Side-chain chemistry of a minibinder against a glycosyltransferase domain

How does a small helical protein settle onto a surface that mixes charges, nonpolar side chains and exposed loop backbone? Every polar group it covers gives up contact with water and needs a partner in return, while nonpolar groups need a matching shape. This is the problem posed by our target, a glycosyltransferase subfamily 4-like N-terminal domain-containing protein from Actinomycetes.

The target sequence is: MRIAYVCTDPGIPVLGRKGASVHAQAVLTEFVRAGHEVHLLTPRPDGDAFPGVRVHLLPSIGKGDAAVRERRAQASDAAVAEVLSTIAPDLVYERYALWGRTATRWAAEHGIRSVLEVNAPLVAEQQRFRELVHVDEAEAVAHSALSCADTVICVSEPVGAWARERGARPGAVLVEPNGVDPTRITLPLGPVAPVDSDTFTVGFLGTLKPWHGLDTLVSAMEPLIRADRSWRLLLVGDGPMAEDVQHRLAAAGLADRAELTGAVSPAEVTAYLHRMDIGCAPYPAGGNDYFSPLKVYEYLAAGVPVVASAVGQLPAALDQGRLGRLVPPGDAAALTEGLTDLRGNLDERIRLRRLGREAVLARHTWRALVQRVLAHGDHPRAA

The starting binder, 64 residues long, is: MDVDKEAIKLLNILKEEAEEKGERLSFTYAQREFLKRHPGLTDEQKAELFATITELLDHEGDAV

Folding the sequences together gives this model.
Amino acid sequence: MRIAYVCTDPGIPVLGRKGASVHAQAVLTEFVRAGHEVHLLTPRPDGDAFPGVRVHLLPSIGKGDAAVRERRAQASDAAVAEVLSTIAPDLVYERYALWGRTATRWAAEHGIRSVLEVNAPLVAEQQRFRELVHVDEAEAVAHSALSCADTVICVSEPVGAWARERGARPGAVLVEPNGVDPTRITLPLGPVAPVDSDTFTVGFLGTLKPWHGLDTLVSAMEPLIRADRSWRLLLVGDGPMAEDVQHRLAAAGLADRAELTGAVSPAEVTAYLHRMDIGCAPYPAGGNDYFSPLKVYEYLAAGVPVVASAVGQLPAALDQGRLGRLVPPGDAAALTEGLTDLRGNLDERIRLRRLGREAVLARHTWRALVQRVLAHGDHPRAA
Amino acid sequence: MDVDKEAIKLLNILKEEAEEKGERLSFTYAQREFLKRHPGLTDEQKAELFATITELLDHEGDAV
Repeated sequence: MRIAYVCTDPGIPVLGRKGASVHAQAVLTEFVRAGHEVHLLTPRPDGDAFPGVRVHLLPSIGKGDAAVRERRAQASDAAVAEVLSTIAPDLVYERYALWGRTATRWAAEHGIRSVLEVNAPLVAEQQRFRELVHVDEAEAVAHSALSCADTVICVSEPVGAWARERGARPGAVLVEPNGVDPTRITLPLGPVAPVDSDTFTVGFLGTLKPWHGLDTLVSAMEPLIRADRSWRLLLVGDGPMAEDVQHRLAAAGLADRAELTGAVSPAEVTAYLHRMDIGCAPYPAGGNDYFSPLKVYEYLAAGVPVVASAVGQLPAALDQGRLGRLVPPGDAAALTEGLTDLRGNLDERIRLRRLGREAVLARHTWRALVQRVLAHGDHPRAA
Repeated sequence: MDVDKEAIKLLNILKEEAEEKGERLSFTYAQREFLKRHPGLTDEQKAELFATITELLDHEGDAV
């Protein structure tokens, strides 16, 4: 197919080094690898030539106050139509940008399939964290893009809900968390730890937030460490709970059996995962809780056996318990039992290492995600 | 002082600087940089800063 990838967001150097750049490049890589003819439309490519991708430079937004920049962004977006008419694509794939409505509208008018990738509720975010002058116009753009797109990929369920509220049709919305990169997250070289290992590490990867169940995890680990000093706790991340968790561990006399790493770079994550004998996602129930399954997919990709709360997307991420142990949320005793049972079952931990990696490679990579997205447009729409 | 508004200003600058280096802005670093610039915050103002940093870093969808 001939694919037009559209990113009109002037804050994203599409061929650069930012997180959004890496995300866009992961998608472009999968299109090129699948043998598609790929055209990138952006005002800001800002990087090295990308093999297999033809760049079409859109008008620059430049500097100015918010009102001027917003009008220039709309003008840059409007220029997309002429470029798309020249390319004559079979598919338009657009990363949702605050002022981006031309690509999806053009696709609808010409009977061309469109995919809109939504990574954030941009109107709300712009108002909250930046400056937004033309609020009503930004909402109209969002509604136009979301209602015109044939497929709306949302990074999370909350983003999916936001998109539906703004005109995305329910049958058009597909919730797809980011893919795992299996070349970055690899299996460890060493064997699965024996039951009687001198150290046995329970890990947590993520931001140390109040609603990530760190209190439940520490409560579960306390009796384990007191009964057997080979148990270790590894918290990989930074966050508001770090000082409170350290204080609690020190007060209980457990600080010499725990490590809090602080923030780590994406390049360091694999090394920390390889130190874990069990990975934990101890999330509580209730509230407006969205728990990204990405951390579970990272554990599985690294061959780390998982114990997770049976809440949100976690049962599905673990294939209803086939790929890891599910426990009641907020139940420290059940979590202790799950950890103890899994440590004691070496054959199960060996099996989970292999099944977890296999499941990620099949279903939770950028390749698998892009394949599902492109296949979604082949489904009948609700009338 | 509007702690929320001042925190957002600083955090946007620090996030951009970190991203240009291929790095991630950490919660602890962001909090320390704000407190250096704004000494003498009340406990309520510190709690507001905590909430603002958490909210802004959470919207990135970042792993760690």

All structures and outcomes here are computed from models of the interface, and none is measured. Each trial makes substitutions in the template, meaning the best binder so far. Because the substitutions come in groups, any explanation that singles one out is an inference.

Trial 1 makes I8V and H59M, and predicted binding is about unchanged. In the template, I8 rests against the target's F129, while H59 contacts that same ring and hydrogen-bonds to target E125. Valine is shorter, and methionine cannot donate that bond, but the variant's placement is too uncertain to show why the score holds. We keep the starting design.

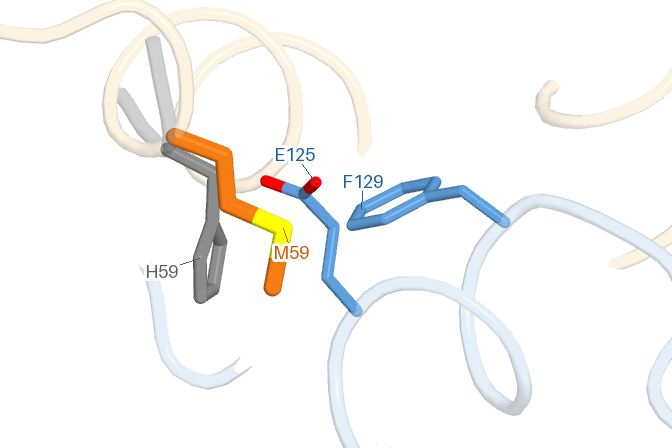
H59M beside target E125 and F129, with the old side chain gray, the new one orange and target residues blue. Only one of the repeated predictions is pictured each time, with dashes for its possible hydrogen bonds; only those that persist from model to model count as bonds in the text.

In trial 2, D4A, S26H and F27Q are predicted to impair binding. The template's D4 forms a salt bridge with target R128, S26 is peripheral, and F27 lies across target D238, G239 and P240. Removing a charge and an aromatic surface could both be costly, although the variant has no reliable pose to confirm it.

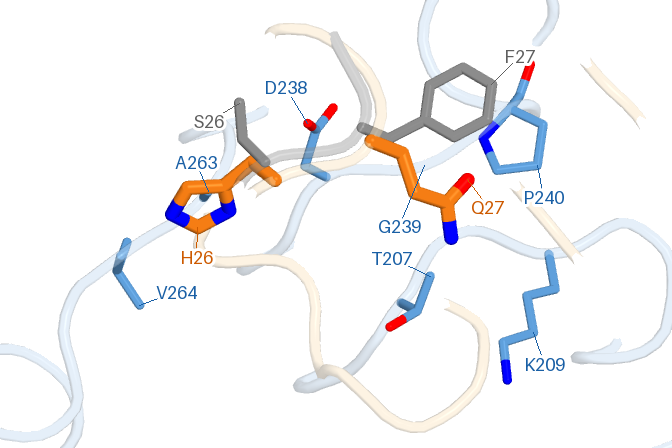
F27Q and S26H, with the variant laid onto the earlier design's pose, near target D238, G239, P240 and A263.

Trial 3 combines S26Y, E55D and H59E, and computed binding goes down. Aspartate shortens the acid that pairs with target R128, and glutamate at binder position 59 would put a negative charge beside target E125. Repulsion is plausible, but the model cannot place this variant with confidence.

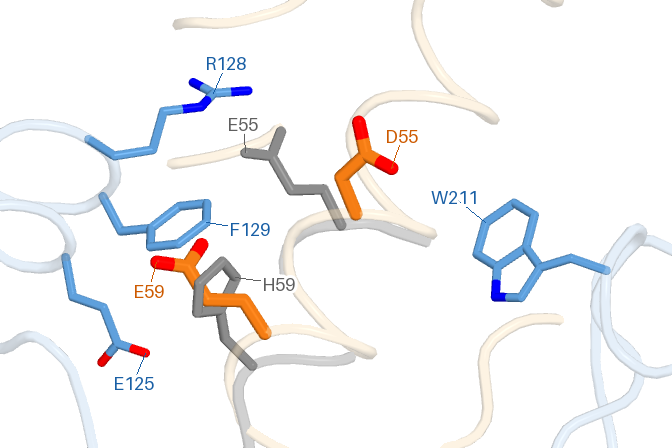
H59E and E55D, with the variant laid onto the earlier design's pose, near target E125, R128 and F129.

With F27V and H59K, trial 4 underperforms in silico. Valine offers less surface than phenylalanine to the target loop around P240. Lysine could pair with target E125, but lacks the flat ring that histidine sets against target F129. Again, the new contacts are uncertain.

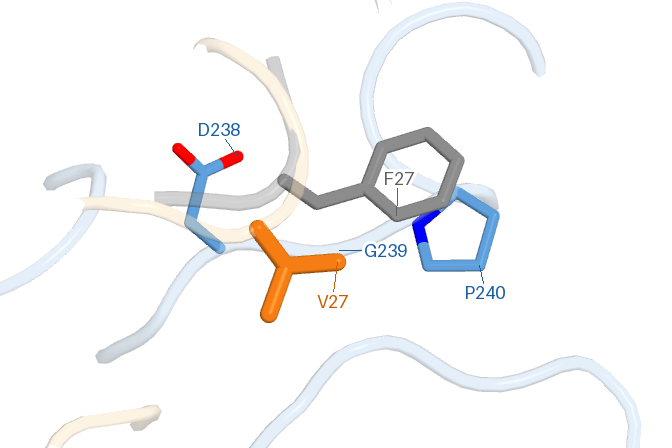
F27V beside target D238, G239 and P240.

Trial 5 introduces E20Y and T52Q, and predicted binding is reduced. The original residues only graze the target, at its R17 and R128 respectively. With no dependable pose for the variant, the contacts do not explain this result.

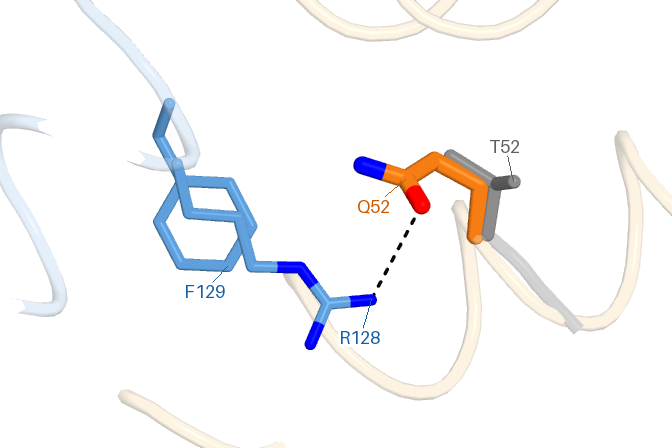
T52Q near target R128 and F129.

Trial 6, carrying F27R, T28I and F50E, is inferior by the score. Both template phenylalanines lean on target P240, and T28 hydrogen-bonds to target D238 through its backbone and its hydroxyl. The pose is unresolved, but charges around a nonpolar proline and the loss of that hydroxyl are likely liabilities.

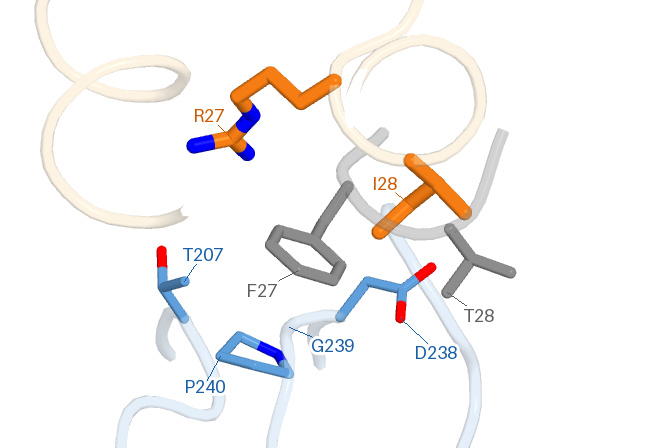
F27R and T28I near target T207, D238, G239 and P240.

Trial 7 makes L56F and E60F, and computed binding goes up sharply. F56 sits against target F129, as leucine did. E60 had no stable partner, whereas F60 nestles against target E125, F129 and R130. The new ring probably buries more surface, and an acid is also removed from the neighborhood of target E125, though we cannot divide the credit between the two substitutions. This variant becomes the template.

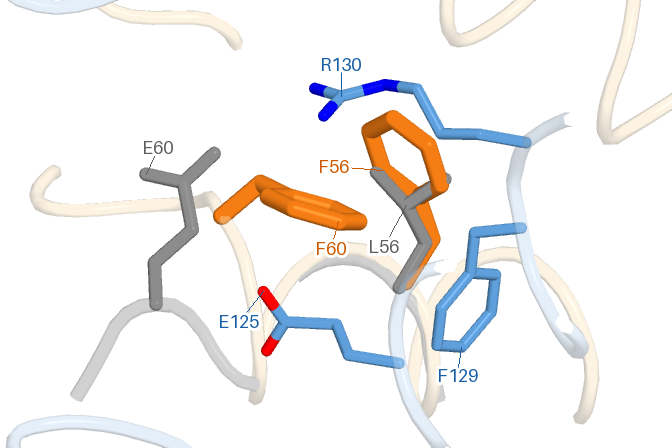
E60F and L56F beside target E125, F129 and R130.

In trial 8, D4G, R24Y and F50I are predicted to improve binding. Glycine gives up the salt bridge to target R128, and I50 keeps the contact with target P240. In a binder loop, Y24 now lies against target S265 and P266, where arginine made no lasting contact. Aromatic rings stack well on proline, which may outweigh the lost charge pair. All three substitutions are carried forward.

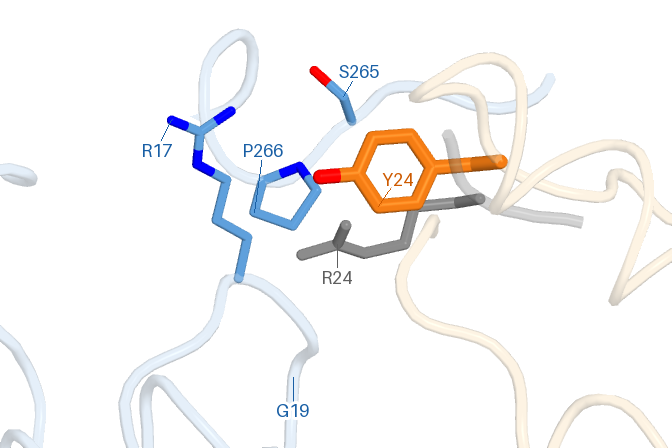
R24Y near target R17, G19, S265 and P266.

Trial 9 changes the binder's tail with D62V and V64S, and predicted binding is reduced. Position 62 has little contact either way. V64, however, fits against target L205, G206, G237 and V264, and forms backbone hydrogen bonds with target D238 and V264. Serine keeps none of that beyond a light touch, suggesting that a nonpolar side chain holds the tail where its backbone can pair.

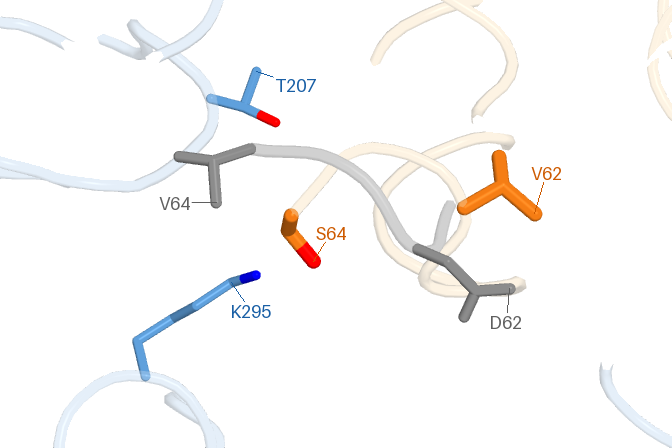
V64S and D62V, with the old binder laid onto the new pose, near target T207 and K295.

Trial 10 brings I50V, F60W and A63L, and it underperforms in silico. V50 scarcely reaches target P240. W60 packs against target E125 but no longer against F129 or R130, so a bigger ring need not fit better. L63 gains contact with target L205, G206 and T207, while the binder's V64 loses some of its own, as if the neighbors compete for space.

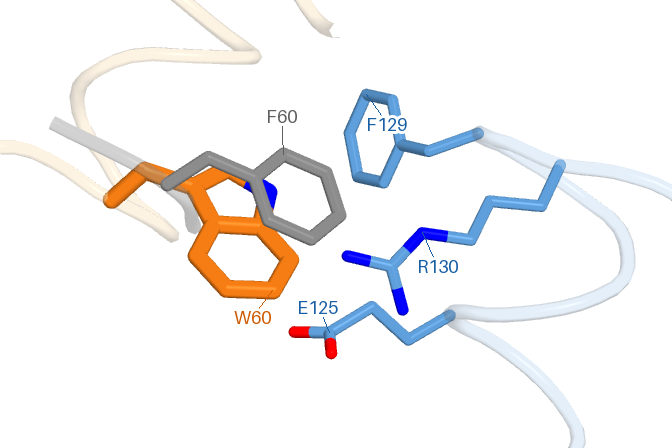
F60W beside target E125, F129 and R130.

For trial 11, the substitutions are F27H, E55D and F60N, and computed binding falls steeply. H27 and D55 keep their predecessors' contacts. N60 exchanges broad packing for a hydrogen bond to target R130, and the binder's N12 loses its own bond to that arginine. The tail also loosens. The missing ring at position 60 is the likeliest cause, though it is not isolated.

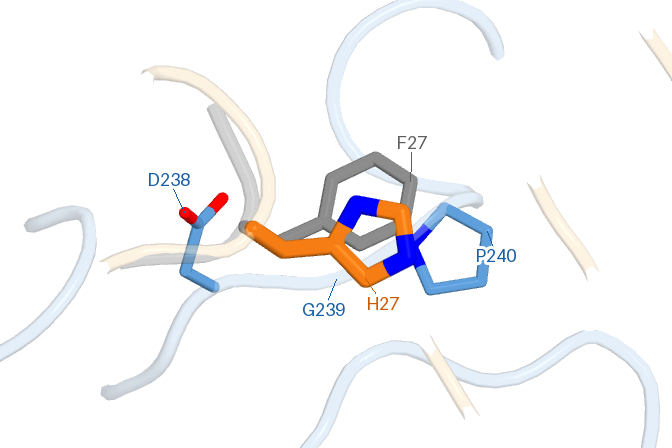
F27H beside target D238, G239 and P240.

Trial 12, with F27Y, T28Y and D62S, is inferior by the score. Y27 sits much as phenylalanine did, and position 62 stays marginal. Y28 retains the backbone hydrogen bond to target D238 but loses the side-chain one, presumably because tyrosine holds its hydroxyl too far from the main chain. The binder's V64 also loses its backbone bond to that aspartate.

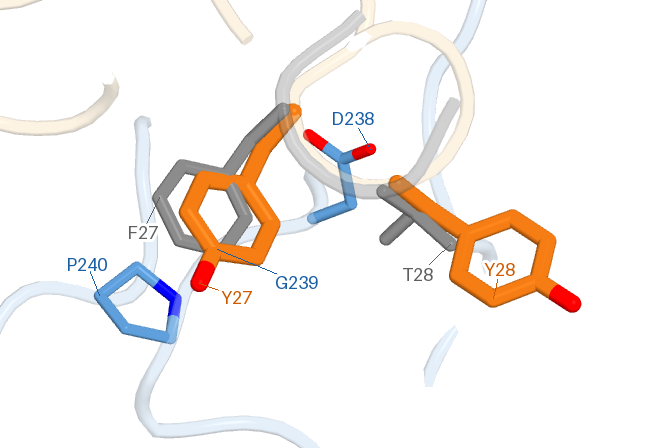
F27Y and T28Y beside target D238, G239 and P240.

In trial 13, D58E and F60D are predicted to impair binding greatly. E58 preserves the salt bridge with target K209. D60 merely brushes target R130, abandoning the surface that phenylalanine covered, and the tail again loses contacts. As with asparagine, a small polar residue at position 60 seems a poor replacement for the ring.

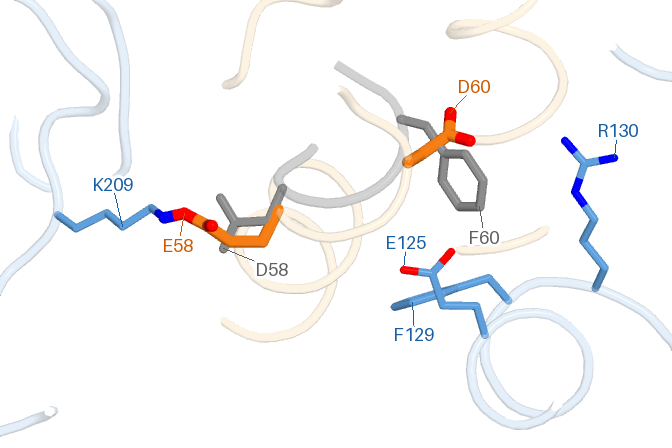
F60D and D58E near target E125, F129, R130 and K209.

Trial 14 installs T54Y and F56Y, and predicted binding is greatly reduced. Y54 extends threonine's contact with target K209 to P210 and P240, and Y56 still meets target F129. Meanwhile the binder's I50 loses contact with target P240. Crowding, or the cost of burying a hydroxyl, is possible, but the contacts do not account for so large a drop.

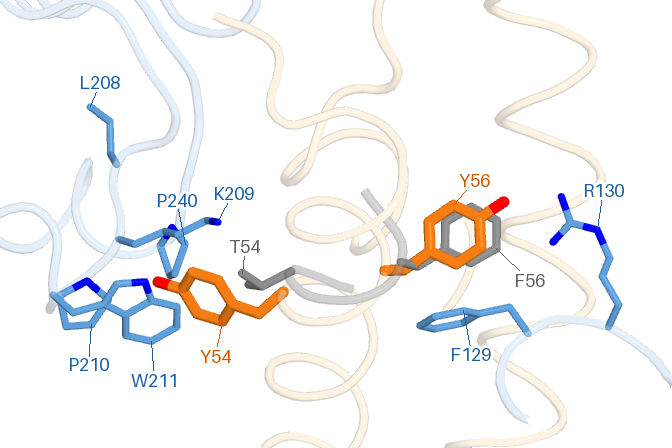
T54Y and F56Y near target F129, K209, P210 and P240.

Trial 15 pairs E19D with I50A, and it outperforms the template in silico. D19 keeps both the packing and the salt bridge with target K18, while A50 hardly reaches target P240. A shorter acid may lose less freedom on pairing, but no new contact explains the gain. Both substitutions enter the template.

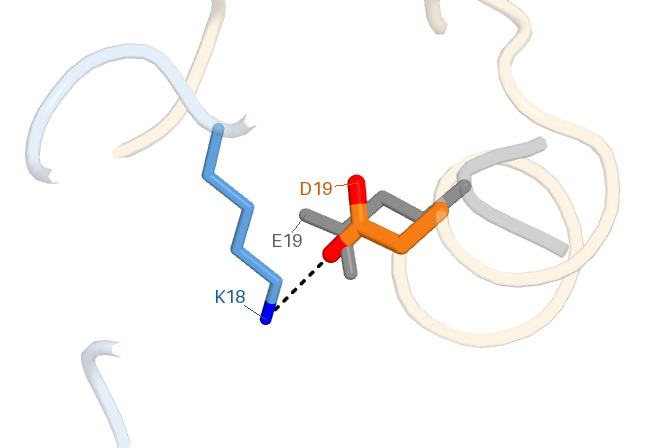
E19D beside target K18.

Trial 16 makes I8Q, D19T and T28K, and computed binding goes far down. Q8 gains a hydrogen bond to the backbone of target R128, but puts a polar side chain against target F129. T19 touches target K18 without a salt bridge, and K28 holds target D238 by its backbone alone. The new bond apparently cannot repay these losses, and the template stands.

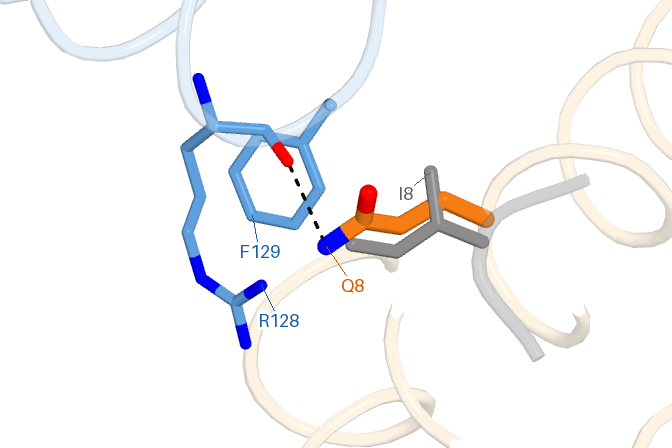
I8Q beside target R128 and F129.

The best design overall is therefore that of trial 15, which differs from the start by D4G, E19D, R24Y, F50A, L56F and E60F. Its predicted binding is far better than the start's, and its interface is modelled with confidence.

Its sequence is: MDVGKEAIKLLNILKEEADEKGEYLSFTYAQREFLKRHPGLTDEQKAELAATITEFLDHFGDAV

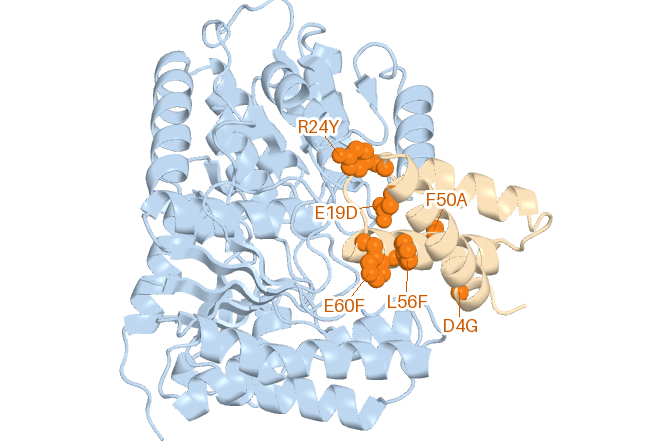
The final complex, with the target pale blue, the binder pale orange and side chains that differ from the start as orange spheres.

So what does this target want from a binder? The predictions favor nonpolar and aromatic packing around the target's F129, supplied by the binder's I8, F56, H59 and F60. They also favor rings against the target's prolines, with binder Y24 on P266 and binder F27 on P240. The binder's T28 offers target D238 both a backbone and a hydroxyl hydrogen bond, and a nonpolar V64 appears to seat the tail. Around these, binder acids at 19, 55 and 58 meet target K18, R128 and K209 respectively. The best design does without an acid at position 4 or bulk at position 50.

The predictions disfavor variants with small polar residues or tryptophan at binder position 60, serine at 64, replacements for F27 or T28, no acid at 19, or tyrosines at both 54 and 56. Each of these was tested alongside other changes, so they are best read as tendencies: fit rings closely to the surface, and keep the charge pairs and short hydrogen-bonding groups that surround them in the best design.